# Mutating a nanobody against UDP-glucose 4-epimerase

The target was UDP-glucose 4-epimerase from Bacteroidota.

Target sequence: MNQIKITALAKDVVRQLQNRHGRLMFHISGGCCDGTQPQCYELGEFRLGEVDIKLGDVCDCAIYTTNDQLAFWKDTELTLDVSPGKGGGFSLEAPLGVRFIMKSSKCALNS

Starting nanobody, numbered sequentially along the chain: QVQLVESGGGSVQPGGSLRLSCVVSGYTSSITVTGWFRQVPGKGLEWVSGIRIKYGDTYYADSVKGRFTISQDNAKNTVYLQMNSLKPEDTAMYYCAADDYITEDLLEFEYWGKGTQVTVSS

Structure prediction before any mutation:
Amino acid sequence: MNQIKITALAKDVVRQLQNRHGRLMFHISGGCCDGTQPQCYELGEFRLGEVDIKLGDVCDCAIYTTNDQLAFWKDTELTLDVSPGKGGGFSLEAPLGVRFIMKSSKCALNS
Amino acid sequence: QVQLVESGGGSVQPGGSLRLSCVVSGYTSSITVTGWFRQVPGKGLEWVSGIRIKYGDTYYADSVKGRFTISQDNAKNTVYLQMNSLKPEDTAMYYCAADDYITEDLLEFEYWGKGTQVTVSS
Repeated sequence: MNQIKITALAKDVVRQLQNRHGRLMFHISGGCCDGTQPQCYELGEFRLGEVDIKLGDVCDCAIYTTNDQLAFWKDTELTLDVSPGKGGGFSLEAPLGVRFIMKSSKCALNS
Repeated sequence: QVQLVESGGGSVQPGGSLRLSCVVSGYTSSITVTGWFRQVPGKGLEWVSGIRIKYGDTYYADSVKGRFTISQDNAKNTVYLQMNSLKPEDTAMYYCAADDYITEDLLEFEYWGKGTQVTVSS
């Protein structure tokens, strides 16, 4: 799957970050549906290792995950969204007072 | 190589303030990020705050947001952590760290200081 869906709100945040920082990338290392926060970096700023696998693209930004997380994310419809709250770690959206979230079609329908 | 020396720790009562300093020396031109970490006795290392050197954007753990402020003085190669409204649970050894890159595991910074103790108690 090469393309990941994006909400209008998240697209606005990505555009704002692209204007300031140039080319971006995302990295997802957690595998929990409701707790997964993609981290956003400038392209080249994050040290990609041998365990990192490209999951797809969103707004011309590559999204990476780890090889042990690939099975969790493959074969689902994924949507990059943004919510109020504080981005964790060094994620570029954190100073804006928001956080990126990854929504999965499998997780949204469970109950 | 890159060396980091922390200072400014000490004892303070709850609600008090301290300012930590971290002097960075050696081959610093490639450093992309610096940050503060802490370790409560008997517990693991916890990321507290970080700063990207290029634009000076600042980042905080939820537990300290609004109370702690990270800043830098590039002319002095120094990073500061202003700690306000201190609580007993802020008692820990505080470490400065730096790296050329960001990694998934924030605890994998390449360069570390030896730490400075902060104690918050009545």

All structures and binding effects described here were computed rather than measured.

## Design 1

The binder's Gly50→Ser/Arg52→Lys/Tyr101→His/Leu106→Ile change seemed to hurt predicted binding. No reliable complex emerged, so only the old contacts offered clues. Arg52, in CDR2, had formed a salt bridge with target Glu45 and a hydrogen bond to the backbone of target Phe90. Lysine keeps the charge but may not bridge both partners, although any of the mutations could have been responsible.

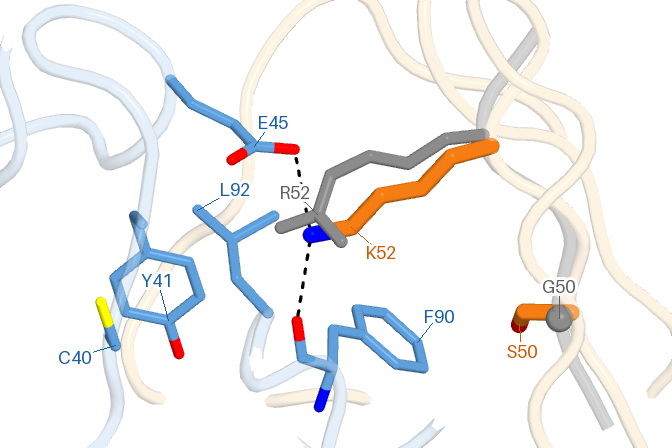
Binder Arg52→Lys and Gly50→Ser near target Glu45, Phe90 and Leu92, with old side chains in gray, new ones in orange and target residues in blue. Here and below, any dashes link polar atoms that lie close in one sampled model; the text goes by what most predictions agree on, which may be fewer bonds.

## Design 2

For the binder carrying Arg52→Met/Tyr55→Asp/Thr103→Ile/Leu106→Met, predicted association was strongly disfavored relative to the running best, still the starting nanobody. Again the binding mode was uncertain. Methionine cannot reproduce Arg52's salt bridge, and aspartate lacks the ring that Tyr55 had rested against target His21. Both were plausible but unproven causes.

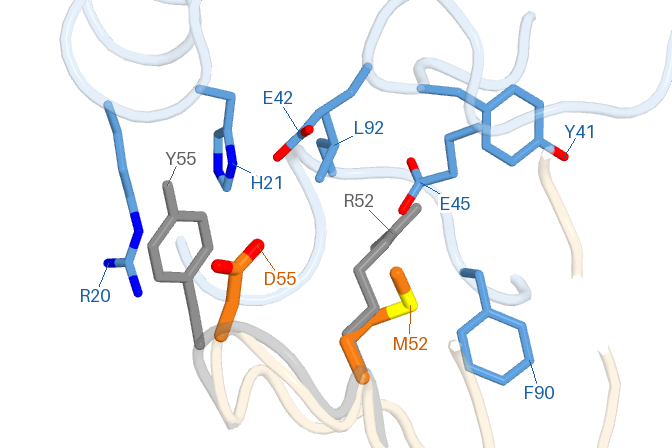
Binder Arg52→Met and Tyr55→Asp, overlaid on the earlier design's pose, near target His21, Glu42, Glu45 and Phe90.

## Design 3

With Thr34→Phe/Asp57→Tyr/Glu104→Ser, the binder was predicted to bind better, and it became the running best. In CDR2, Asp57 had formed a salt bridge with target Arg20 and touched Pro95. Tyr57 instead hydrogen-bonded to Arg20 and His21 while lying against His21, Leu92 and Pro95. Nearby, binder Tyr55 gained hydrogen bonds to target His21 and Glu42.

Ser104 gave up glutamate's contacts with target His27 and Ser29, and position 34 only grazed target Phe90 before and after. The richer CDR2 contacts suggested an explanation, but no mutation was isolated.

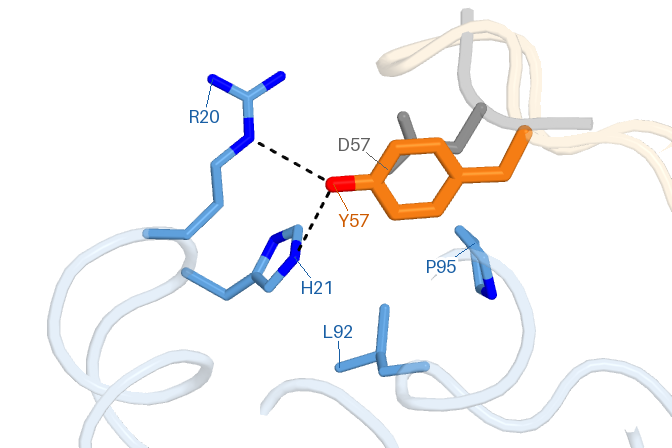
Binder Asp57→Tyr among target Arg20, His21, Leu92 and Pro95.

## Design 4

Thr32→Arg/Phe34→Met/Ile102→Val/Leu107→Thr rendered the binder more potent in the prediction, and all were carried forward. In CDR1, Arg32 leaned on target Glu45, which threonine had scarcely reached. Their opposite charges may have helped, although no salt bridge appeared. In CDR3, Val102 added contact with target Phe90 but lost a backbone hydrogen bond to Arg47. Positions 34 and 107 made little or no contact, and the credit could not be divided.

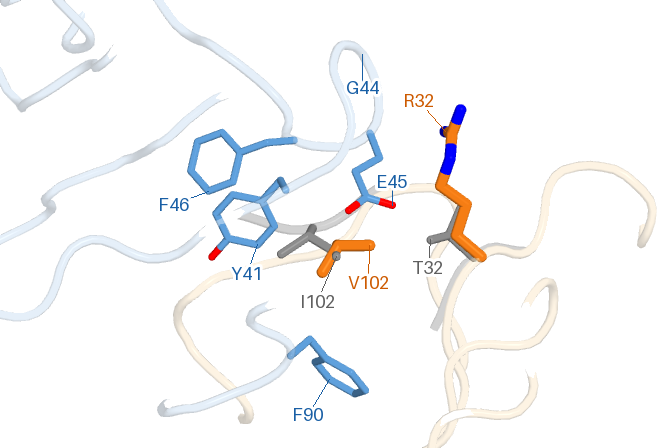
Binder Ile102→Val and Thr32→Arg near target Tyr41, Glu45, Phe46 and Phe90.

## Design 5

Lys54→Arg/Thr103→Gly/Glu108→Asp was evaluated in the binder, and the computed call was neutral, leaving Design 4 in place. Lys54 had only brushed target Glu42, and arginine held no lasting contact. Position 103 touched the target lightly with either residue, while position 108 stayed clear. These side chains apparently contributed little.

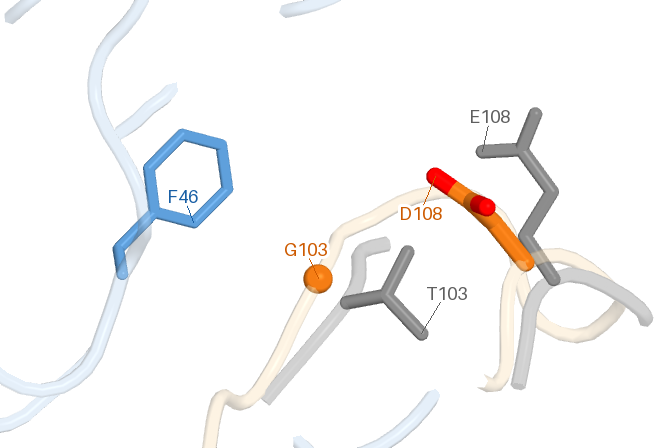
Binder Thr103→Gly and Glu108→Asp, shown with target Phe46.

## Design 6

Reverting the binder with Tyr57→Asp seemed to hurt modelled binding, so the running best kept tyrosine. Aspartate restored the salt bridge with target Arg20 and still touched Pro95, but lost the hydrogen bond and packing with His21. This single mutation suggested that a hydrogen-bonding ring was worth more here than a charge pair, which must pay for shedding water.

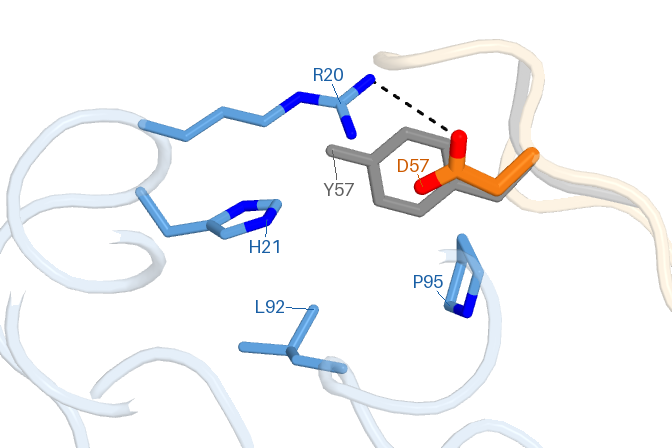
Binder Tyr57→Asp beside target Arg20, His21, Leu92 and Pro95.

## Design 7

The Arg32→Thr/Tyr57→Asp/Ser104→Glu change, restoring the binder's starting residues at these positions, appeared to weaken predicted binding and was dropped. Glu104 hydrogen-bonded to target His27 and Ser29, but Thr32 withdrew from Glu45 and Asp57 again abandoned His21. Glutamate's added bonds evidently did not offset the other mutations.

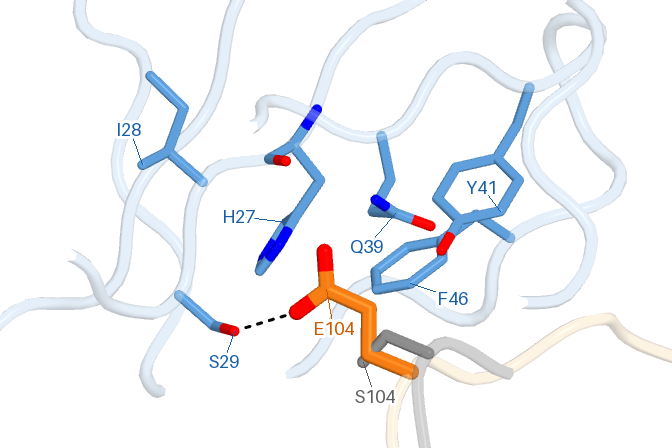
Binder Ser104→Glu near target His27, Ser29, Gln39 and Phe46.

## Design 8

With Gly50→Asp/Ile51→Thr/Thr103→Ser/Ser104→Leu in the binder, computed association was heavily disfavored relative to the running best. No trustworthy pose was found. Gly50 and Ile51 had sat at the fringe of target Phe90, and Ser104 against Phe46. A charge beside Phe90 or extra bulk at 104 might have been disruptive, but contacts could not settle this.

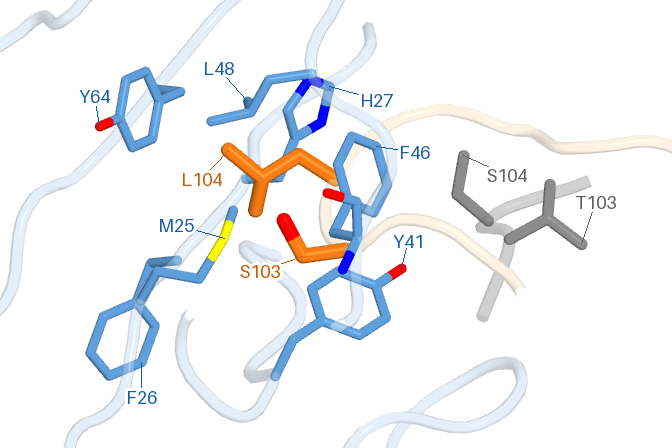
Binder Ser104→Leu and Thr103→Ser, superimposed on the earlier design's pose, with target His27, Tyr41, Phe46 and Leu48.

## Design 9

Given Ser104→Gly alone, the binder was expected to bind about equally well, and serine was retained. Its packing against target Phe46 gave way to faint contacts with Gln39, Tyr41 and Phe46. The serine side chain therefore seemed dispensable.

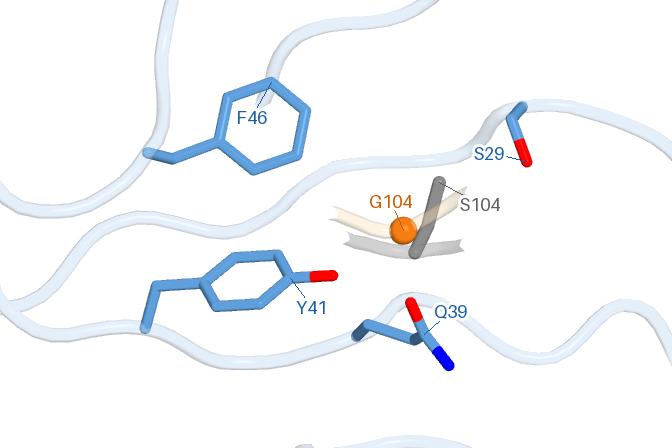
Binder Ser104→Gly near target Ser29, Gln39, Tyr41 and Phe46.

## Design 10

Val102→Tyr made the binder more potent in the model, giving a new running best. Tyrosine kept valine's contacts with target Tyr41, Glu45 and Phe90 and also reached Phe46. The backbone at 102 regained its hydrogen bond to target Arg47 alongside the one to Glu45, and binder Tyr59 gained one to the backbone of target Ser91. The larger ring probably filled this aromatic patch more completely.

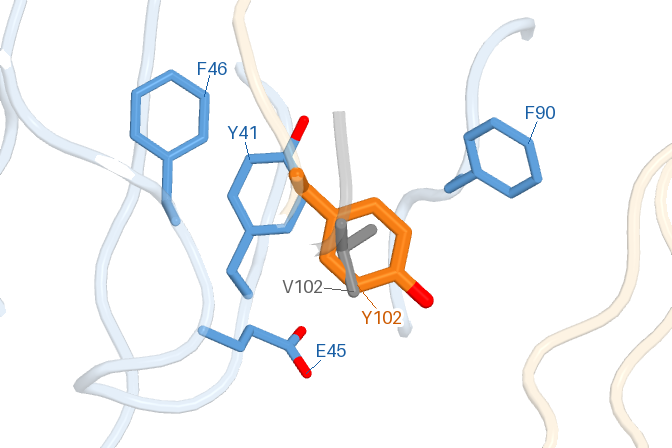
Binder Val102→Tyr among target Tyr41, Glu45, Phe46 and Phe90.

## Design 11

The binder mutation Tyr59→Asn was assessed, and the prediction was strongly unfavorable. This CDR2 tyrosine had covered target Gly89, Phe90 and Ala94 while hydrogen-bonding to the backbone of Phe90 and Ser91. Asparagine bonded to the backbone of Gly87 and Gly89 instead, but lost the packing, and binder Leu106 also left that loop. Substitute hydrogen bonds apparently could not replace the ring.

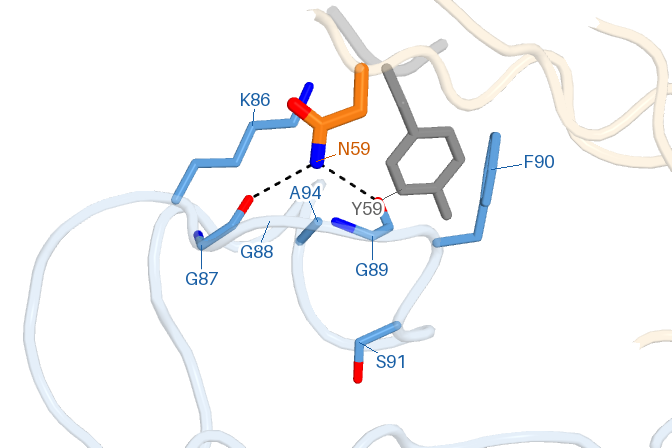
Binder Tyr59→Asn along the target's Lys86 to Ser91 stretch and Ala94.

## Design 12

Tyr57→Trp/Asp99→Gly/Tyr102→Phe/Ser104→Met in the binder seemed to hurt predicted binding badly. No dependable complex was obtained. Tyr57 and Tyr102 had both been closely engaged, whereas Asp99 and Ser104 had only skimmed the target. Staying aromatic at 57 and 102 did not protect this combination, though the cause remained unresolved.

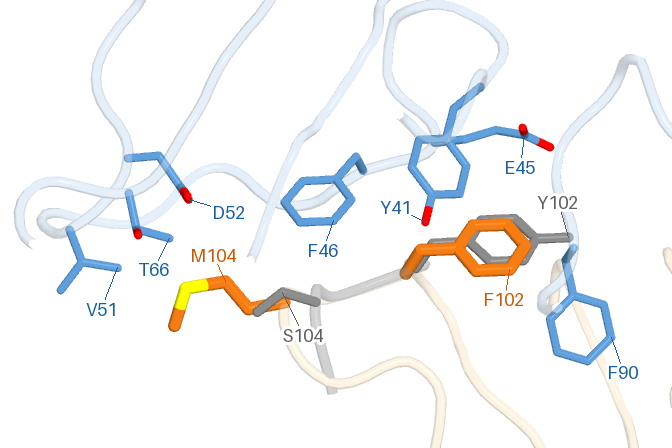
Binder Tyr102→Phe and Ser104→Met with target Tyr41, Glu45, Phe46 and Phe90.

## Design 13

The Tyr57→Thr change appeared to damage the binder's predicted affinity greatly. Threonine still touched target Pro95 but lost the hydrogen bonds to Arg20 and His21 and the packing on His21. As with aspartate, a short side chain seemed unable to span this site, even one bearing a hydroxyl.

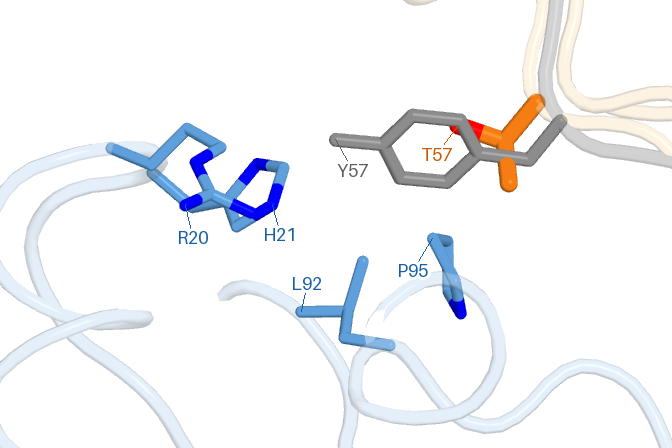
Binder Tyr57→Thr next to target Arg20, His21, Leu92 and Pro95.

## Design 14

For the binder carrying Tyr57→Phe/Tyr59→Phe/Thr103→Gln, modelled association fell far below that of the running best. Both rings kept their packing, but position 57 lost its hydrogen bonds to target Arg20 and His21, and position 59 lost those to the target backbone. Gln103 settled against target Arg47. The missing hydroxyls were the likeliest explanation, although neither was tested alone.

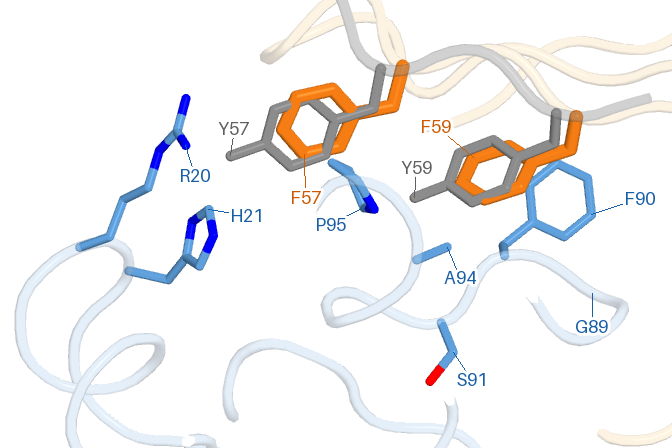
Binder Tyr59→Phe and Tyr57→Phe near target Arg20, His21, Phe90, Ser91 and Pro95.

## Design 15

With Val33→Ile, the binder was predicted to bind much worse. Both residues at this CDR1 position pressed against target Phe90, and the only loss was binder Leu106's contact with target Gly89. The extra carbon may have crowded a snug site, but the contacts did not explain so large a drop.

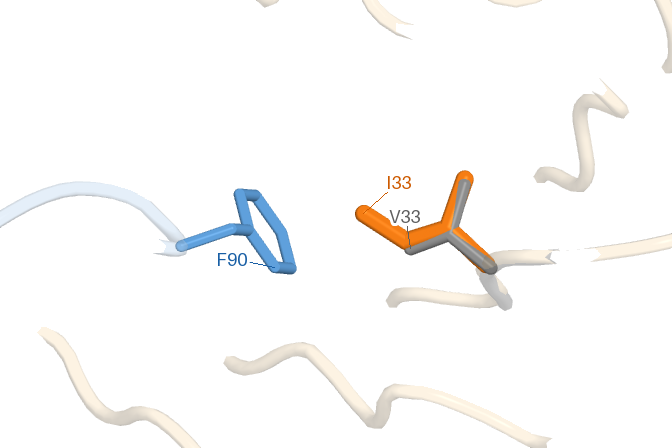
Binder Val33→Ile against target Phe90.

## Design 16

Tyr55→Phe left the binder far less potent in the prediction. Tyrosine had both touched and hydrogen-bonded to target His21 and Glu42. Phenylalanine lay against Arg20 and His21 with neither bond. Since only the hydroxyl was removed, those polar links probably mattered greatly.

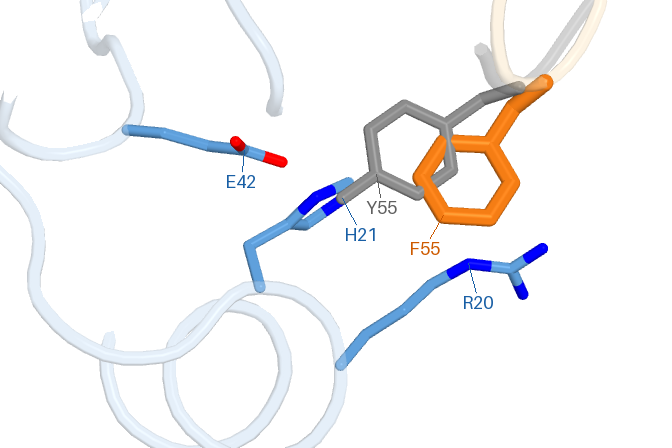
Binder Tyr55→Phe beside target Arg20, His21 and Glu42.

## The final design

Design 10 was the overall best, with a confidently modelled interface and far better predicted binding than the start. It carried Thr32→Arg/Thr34→Met/Asp57→Tyr/Ile102→Tyr/Glu104→Ser/Leu107→Thr.

Final sequence: QVQLVESGGGSVQPGGSLRLSCVVSGYTSSIRVMGWFRQVPGKGLEWVSGIRIKYGYTYYADSVKGRFTISQDNAKNTVYLQMNSLKPEDTAMYYCAADDYYTSDLTEFEYWGKGTQVTVSS

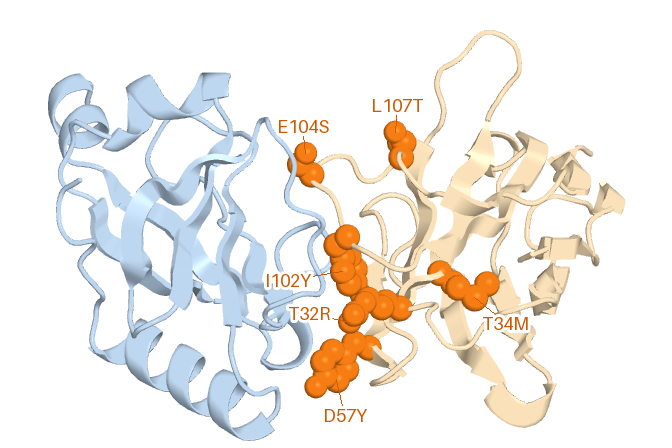
The final complex, with the target in pale blue, the binder in pale orange and side chains that differ from the start as orange spheres.

## What this target wants from a binder

The predictions favored surrounding target Phe90 with hydrophobic side chains: binder Val33, Trp47, Tyr59, Tyr102, Leu106 and Phe109. Position 102 preferred tyrosine to valine, with its ring reaching target Tyr41 and Phe46 and its backbone paired with Glu45 and Arg47.

They also favored tyrosines that both pack and hydrogen-bond in CDR2: Tyr55 for target His21 and Glu42, Tyr57 for Arg20 and His21, and Tyr59 for the Phe90 and Ser91 backbone. Binder Arg52 and Arg32 suited target Glu45, although neither was tested in isolation. Positions 54, 103 and 108 tolerated the modest mutations tried together, and 104 accepted serine or glycine.

The predictions argued against shortening the side chains at 57 or 59, removing the CDR2 tyrosine hydroxyls, enlarging Val33, or trading Tyr57 for a salt bridge.